Antibody Fv variants against a bacterial YCII-related domain-containing protein

Target sequence: MFIISLNYIKAIGEIEAHIDAHNDFLNKYYADRKFLISGRKNPRTGGIIIAQNATIEEIKEIIKEDPFHQYEVAEYEITEFLPTKFNADLKTILQAL

Starting Fv: VH: EVQLVESGGGVVQPGRSLRLSCAASGFTFSSHFMHWVRQAPGRGLEWVAVITQKGRTTHYVDSVKGRFTISRDNSKNTLYLQMNSLRAEDTAVYFCASEEIEDNYTKLYWGQGTLVTVSS VL: DIQMTQSPSSLSASVGDRVTITCRASQSVSKYLNWYQQKPGKAPNLLIFAASKLESGVPSRFSGSGSGTEFTLTISSLQPEDFAAYYCLQLYKYPFTFGQGTRLEIK

Here is the predicted structure of the unmutated complex.
Amino acid sequence: MFIISLNYIKAIGEIEAHIDAHNDFLNKYYADRKFLISGRKNPRTGGIIIAQNATIEEIKEIIKEDPFHQYEVAEYEITEFLPTKFNADLKTILQAL
Amino acid sequence: EVQLVESGGGVVQPGRSLRLSCAASGFTFSSHFMHWVRQAPGRGLEWVAVITQKGRTTHYVDSVKGRFTISRDNSKNTLYLQMNSLRAEDTAVYFCASEEIEDNYTKLYWGQGTLVTVSS
Amino acid sequence: DIQMTQSPSSLSASVGDRVTITCRASQSVSKYLNWYQQKPGKAPNLLIFAASKLESGVPSRFSGSGSGTEFTLTISSLQPEDFAAYYCLQLYKYPFTFGQGTRLEIK
Repeated sequence: MFIISLNYIKAIGEIEAHIDAHNDFLNKYYADRKFLISGRKNPRTGGIIIAQNATIEEIKEIIKEDPFHQYEVAEYEITEFLPTKFNADLKTILQAL
Repeated sequence: EVQLVESGGGVVQPGRSLRLSCAASGFTFSSHFMHWVRQAPGRGLEWVAVITQKGRTTHYVDSVKGRFTISRDNSKNTLYLQMNSLRAEDTAVYFCASEEIEDNYTKLYWGQGTLVTVSS
Repeated sequence: DIQMTQSPSSLSASVGDRVTITCRASQSVSKYLNWYQQKPGKAPNLLIFAASKLESGVPSRFSGSGSGTEFTLTISSLQPEDFAAYYCLQLYKYPFTFGQGTRLEIK
């Protein structure tokens, strides 16, 4: 599984200009079962995407499709981890690993 | 409380260099975008530059591009402005400012400023 | 760049007066508009953020309104400490840009 941490590098107006296209990108990869959950950081300095069902190389290619990457309004940090403990309600979702 | 203390201002000749510093305290410095803003004597305020939390990205007003470099040292909670090829129009009080983001809203908090005078 | 046009550039008023300062943006800045007060020889102090939200510790006689391109700062009853310069600032897009300022003077 992966934690994809986005940090904004432009003013908030430029991020907001691309939010609809960014949401379309997120929806594509939710439908493909690669994204599990995402949200804004608090305070709003960026976002987090939790991803699975992919290799690190696939995650790097997926990120290039994000409008926030294409328009250079965010930078990305990827952390891979192995889920060894989790809430039982998530078992079916995580077994797709 | 946020505290920002600028230093390094002075009188310099045109074409020379000067480095400003801003010491930050009362907040997590490494979590904030940092800015320089200037005010020429008897004039309005002009935004100069910004640097992101880790210092990887910077933006400048056009009049200083290629001459000024904003930087930060998060281990020292210090913001810098390297000013090269100084011109008379760079004469101003230079303010350090921290950007705070709260629930989709942006605030700037300011230091007291340091005076830079460029005269021949 | 987003140009901010502030009016009036100067204003004379008496203690107890109601004053209004306006700021117009050349394009929409949504609610990303702050108001600052600056006294001679001092740094600017935040009064209003997000067009209409009062900063902590700022007296309730200060209020802000507007969104998009038209913004207003109102002081409902002037006090002696309110005689200062006032600036609007858009924080929507770099470069951040200020209005030219309004000097508020005692009559």

The site spans loop residues I9–A11, N42–T45 and E72, helical I12–E14 and E16, and strand residues N7, Y8, R40, A74, E75 and E77. Target residues have no prefix, while H: and L: mark the Fv's heavy and light chains, each numbered sequentially. Initially, CDR-H2 covers I9 and pairs with E75 and E77, CDR-H3 meets R44, and the light chain lies along K10–E16.

All structures and binding effects here are computed, not measured. Each variant is built on and compared with the reference, the best design so far.

1. H:R56K, H:H59R and H:D103S are predicted to diminish binding. In the reference, H:R56 forms salt bridges with E75 and E77, and H:H59 hydrogen-bonds to the I9 backbone and rests on K10. H:D103 has no steady partner. Arginine beside K10 might be repelled, but the variant cannot be placed reliably.

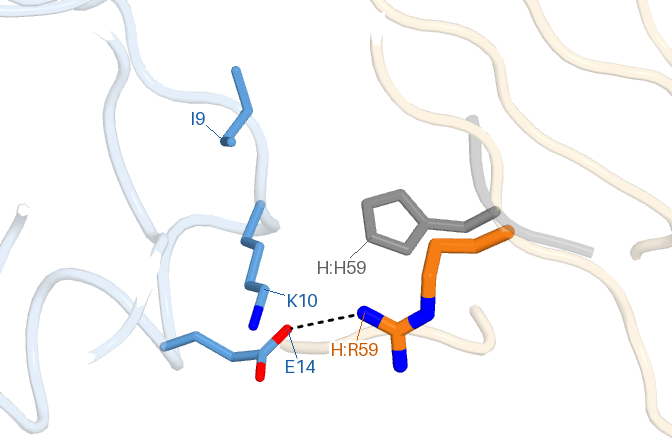
H:H59R near target I9, K10 and E14, with the old side chain gray, the new one orange and target residues blue. Only one of the repeated predictions is pictured each time, with dashes for its possible hydrogen bonds; some don't hold up in repeat predictions, and the text doesn't count them.

2. H:T57R, L:Y92R and L:F96I make a much poorer predicted binder. The original residues lie against I9, G13 and A11, respectively. Two new charges may suit these nonpolar contacts badly, though no dependable pose emerges to show it.

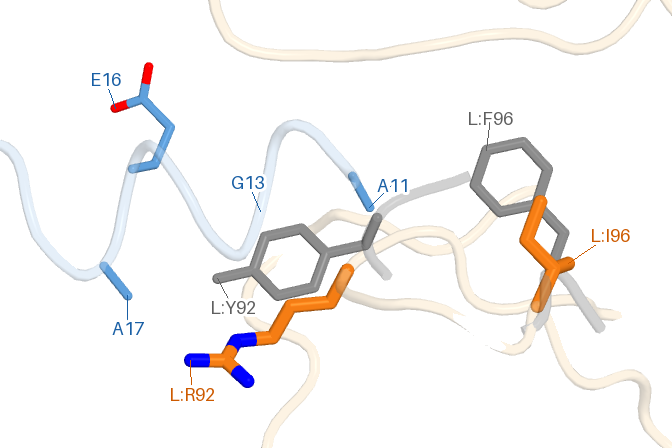
L:Y92R and L:F96I with target A11, G13, E16 and A17.

3. H:Q53K, H:T57L and H:N104D are predicted to weaken binding sharply. Beforehand, H:Q53 grazes T45, H:T57 sits on I9, and H:N104 brushes R40 and R44. The variant's placement is uncertain, leaving the cause open.

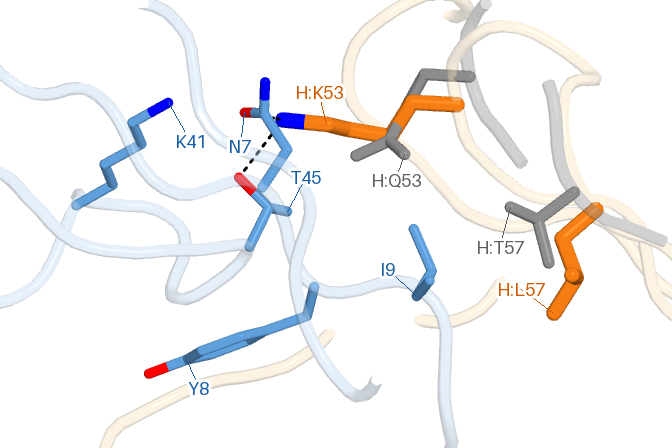
H:Q53K and H:T57L with target N7, Y8, I9, K41 and T45.

4. H:R56Y, L:Y32V and L:Y94T greatly diminish predicted binding. They remove the charge facing E75 and E77, the CDR-L1 tyrosine that covers I12 and hydrogen-bonds to E16, and the ring over K10 and A11. Any of these losses could matter, and no trustworthy pose results.

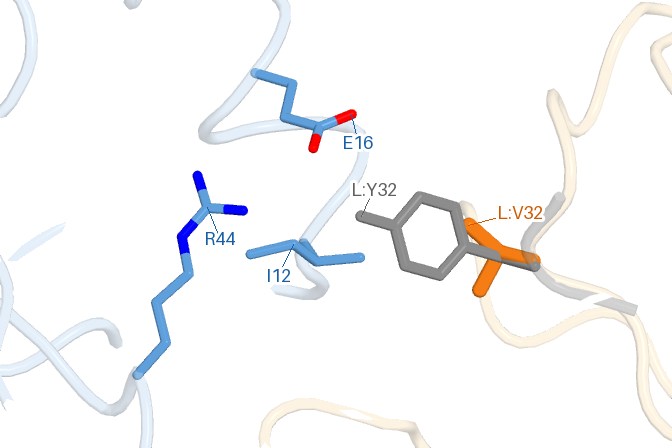
L:Y32V laid onto the reference pose, with target I12, E16 and R44.

5. H:T57Y, L:K93L and L:Y94F are predicted to boost binding. H:Y57 keeps I9 and reaches E75, L:L93 adds G13 to its E14 contact, and L:F94 stays on K10 and A11. H:F33, H:N104 and L:Y92 gain packing, while L:Y32 loses some on E16 and L:F96 on A11. Broader nonpolar coverage may explain the gain. This variant becomes the reference.

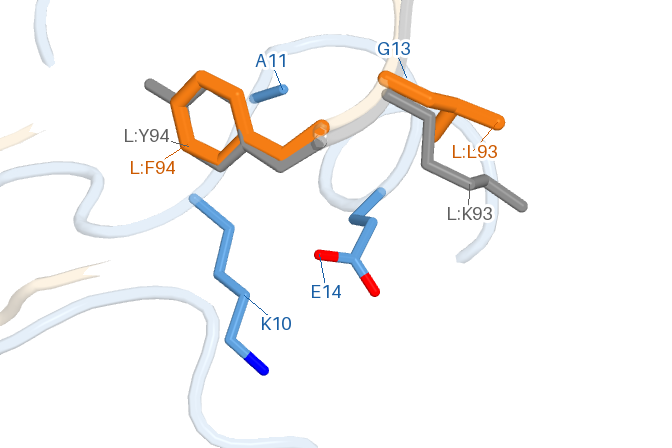
L:Y94F and L:K93L with target K10, A11, G13 and E14.

6. With H:Y57F and L:Y32M, the Fv is a poorer predicted binder. H:F57 retains I9 and E75. L:M32 still covers I12 but lacks the hydroxyl for hydrogen bonds to E16 and R44, plausibly the greater cost. L:Y92 also slips off I12.

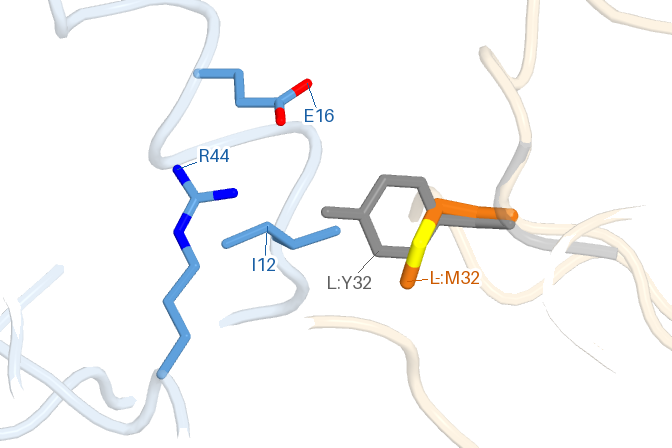
L:Y32M with target I12, E16 and R44.

7. H:K54H and L:Y92H are predicted to weaken binding. Histidine at H:54, usually neutral, gives up the E77 salt bridge and only skims E75. The smaller ring at L:92 keeps G13, including the backbone hydrogen bond, but loses I12 packing and the hydrogen bond to E16.

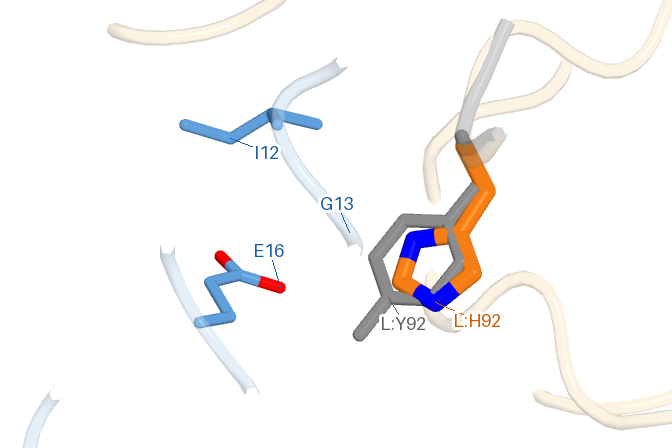
L:Y92H with target I12, G13 and E16.

8. H:K54R and L:F94Y leave predicted binding about the same. Arginine preserves the E77 salt bridge and tyrosine still covers K10 and A11, although H:F33 leaves I9. Both positions seem to tolerate conservative changes. The reference stands.

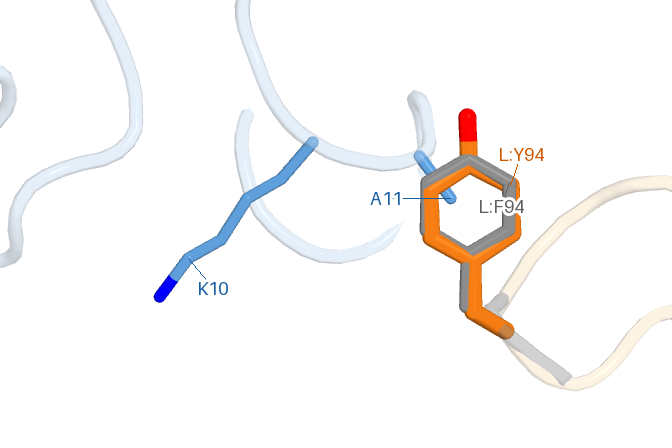
L:F94Y with target K10 and A11.

9. H:K54S and H:N104D are predicted to strengthen binding, and both carry forward. Serine surrenders the E77 salt bridge and merely brushes E75. In CDR-H3, H:D104 stays against R44 and adds a salt bridge with R40. Matching this basic patch probably outweighs the loss, although the same aspartate does not rescue variant 3.

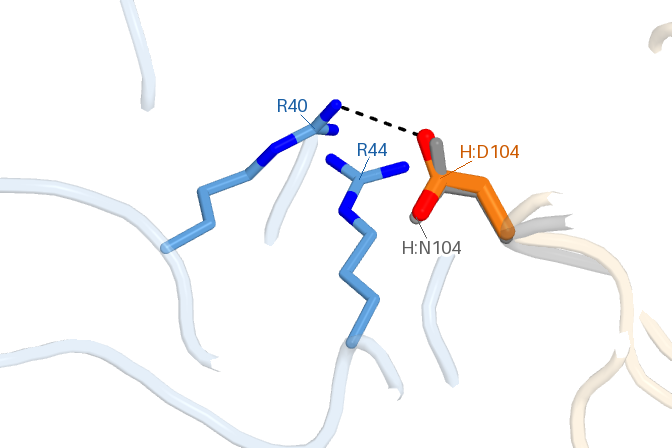
H:N104D with target R40 and R44.

10. H:T52K, H:I101T and L:Y92G give a far poorer predicted binder. A long, charged residue replaces the threonine on I9, the side chain on P43 shrinks, and the ring serving I12 and E16 disappears. With no credible pose, these effects cannot be separated.

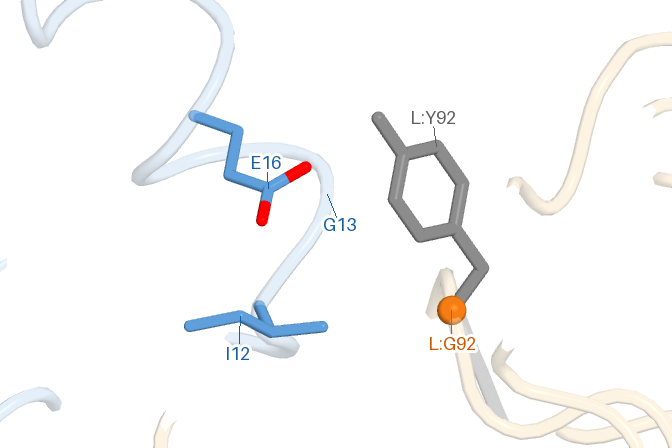
L:Y92G laid onto the reference pose, with target I12, G13 and E16.

11. H:S54R and H:T106N are predicted to diminish binding greatly. H:R54 restores the E77 salt bridge, and H:106, previously without a steady contact, grazes I12. However, H:I101 leaves P43, and H:D104 loses R40 and R44 to H:D103. This CDR-H3 rearrangement may cost more than the new bridge supplies.

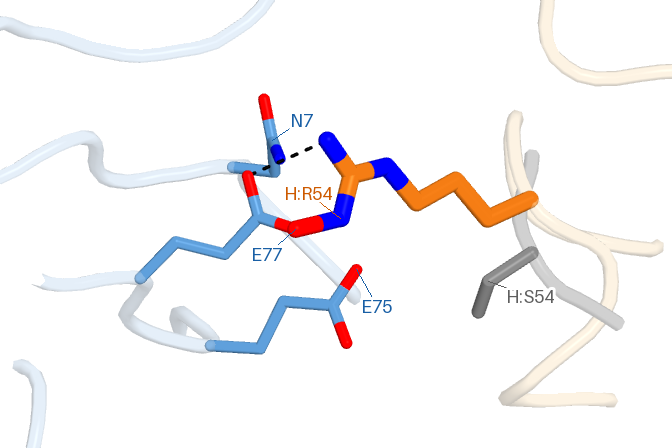
H:S54R with target N7, E75 and E77.

12. H:R56N, H:I101E and L:F94W weaken predicted binding. Neutral H:N56 cannot keep the E75 salt bridge, and H:E101 puts a charge against nonpolar P43. Tryptophan adds I9 to the K10 and A11 contacts, but its bulk may disturb its neighbors: L:Y92 loses I12 and E16, and L:L93 loses E14.

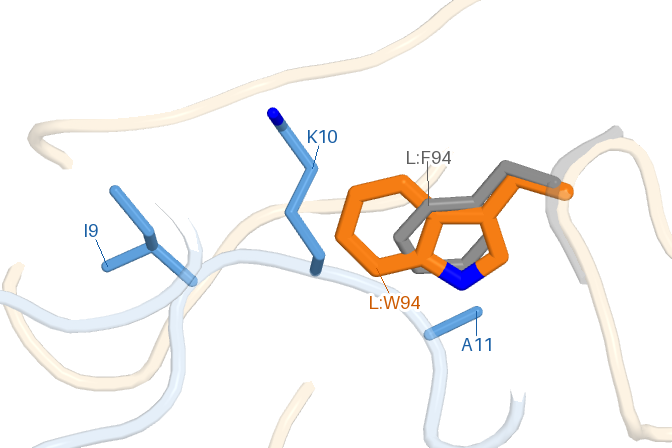
L:F94W with target I9, K10 and A11.

13. H:Q53M, H:R56K and H:H59Q yield a much poorer predicted binder. Methionine packs against N7 and T45, where glutamine only skimmed Y8 and T45. Yet H:K56 loses the E75 salt bridge despite its charge, and H:Q59 loses the hydrogen bond to I9. CDR-H3 also rearranges as in variant 11.

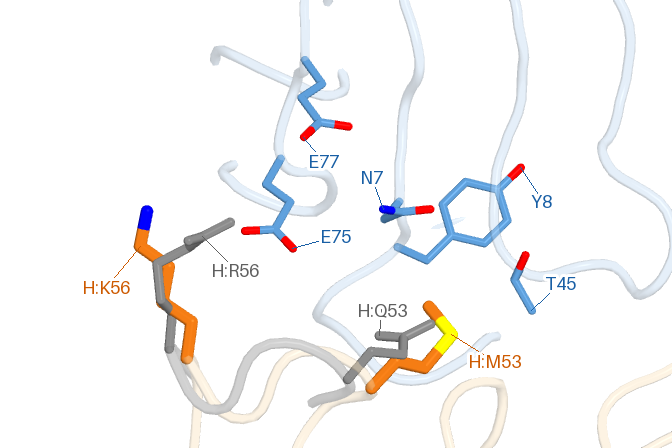
H:Q53M and H:R56K with target N7, Y8, T45, E75 and E77.

14. H:I101Y and L:Y92R are predicted to weaken binding substantially. H:Y101 extends from P43 to T45. L:R92 keeps the G13 backbone hydrogen bond, which needs no particular side chain, but loses I12 and E16. As in variant 7, the missing tyrosine is a likely contributor.

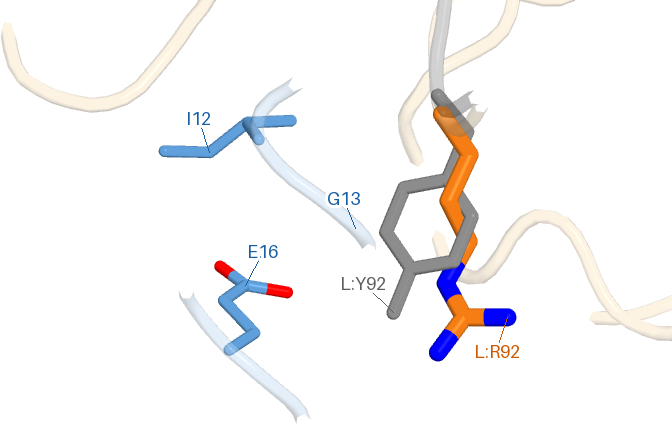
L:Y92R with target I12, G13 and E16.

15. H:T52S, H:S54R and H:T106N are predicted to boost binding. H:S52 stays on I9, H:R54 pairs with E77, and H:N106 has no steady contact. H:F33 gains Y8 and K10, and H:Q53 hydrogen-bonds to the Y8 backbone, while H:R56 loses its E75 salt bridge and H:Y57 leaves E75. Only H:T52S separates this from variant 11, so it makes the difference in this background. Removing a methyl group may let CDR-H2 settle without displacing CDR-H3. All three substitutions enter the reference.

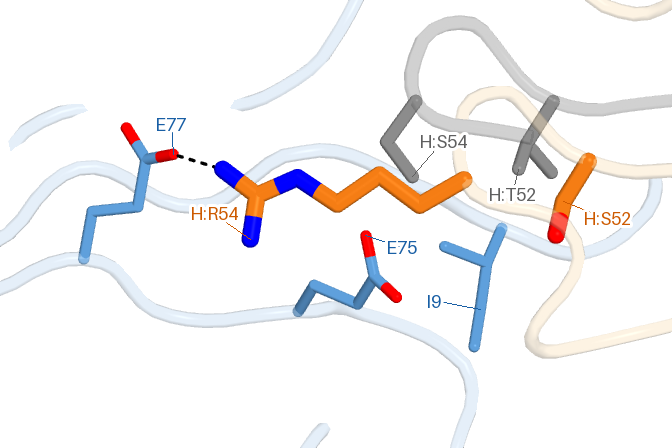
H:T52S and H:S54R with target I9, E75 and E77.

16. H:Y57M and L:F96A are predicted to diminish binding. Methionine keeps I9 and K10, alanine drops a marginal A11 contact, and L:F94 comes off K10. These small changes explain little, though L:F96 may support its neighbor.

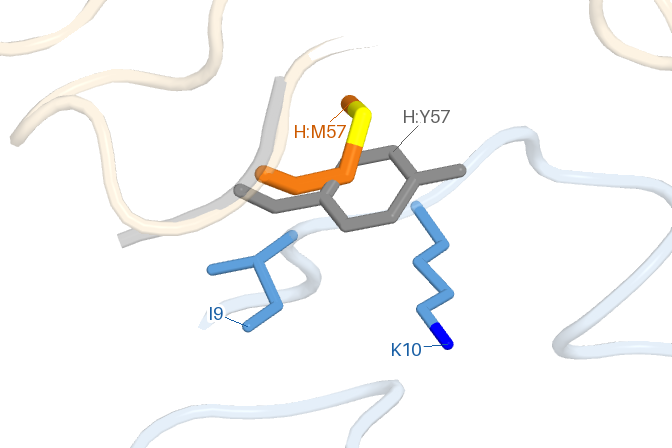
H:Y57M with target I9 and K10.

Variant 15 is the best overall and a far better predicted binder than the start, with a confidently modelled interface. It carries H:T52S, H:K54R, H:T57Y, H:N104D, H:T106N, L:K93L and L:Y94F.

Final Fv: VH: EVQLVESGGGVVQPGRSLRLSCAASGFTFSSHFMHWVRQAPGRGLEWVAVISQRGRYTHYVDSVKGRFTISRDNSKNTLYLQMNSLRAEDTAVYFCASEEIEDDYNKLYWGQGTLVTVSS VL: DIQMTQSPSSLSASVGDRVTITCRASQSVSKYLNWYQQKPGKAPNLLIFAASKLESGVPSRFSGSGSGTEFTLTISSLQPEDFAAYYCLQLYLFPFTFGQGTRLEIK

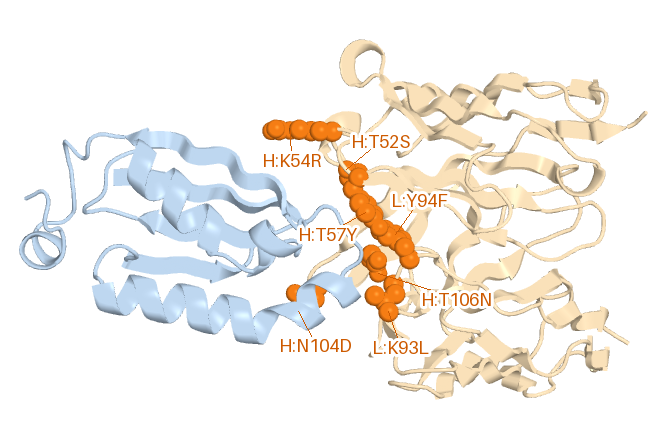
The final complex, with the target pale blue, the binder pale orange and side chains that differ from the start as orange spheres.

The predictions favor aromatic cover over Y8–A11 from H:F33, H:Y57 and phenylalanine or tyrosine at L:94, with a small serine at H:52. Along the helix, they favor tyrosines at L:32 and L:92, which both cover I12 and hydrogen-bond to E16, with leucine at L:93. They also favor matched charges: H:D104 against R40, H:R56 by E75 and E72, and H:R54 against E77 when accompanied by H:S52. H:I101 supplies nonpolar contact with P43–T45.

The models argue against replacing L:Y32, L:Y92, H:R56, H:H59 or H:I101, although each is changed only alongside other positions. They also disfavor gaining a contact at the expense of the CDR-H3 hold on R40 and P43.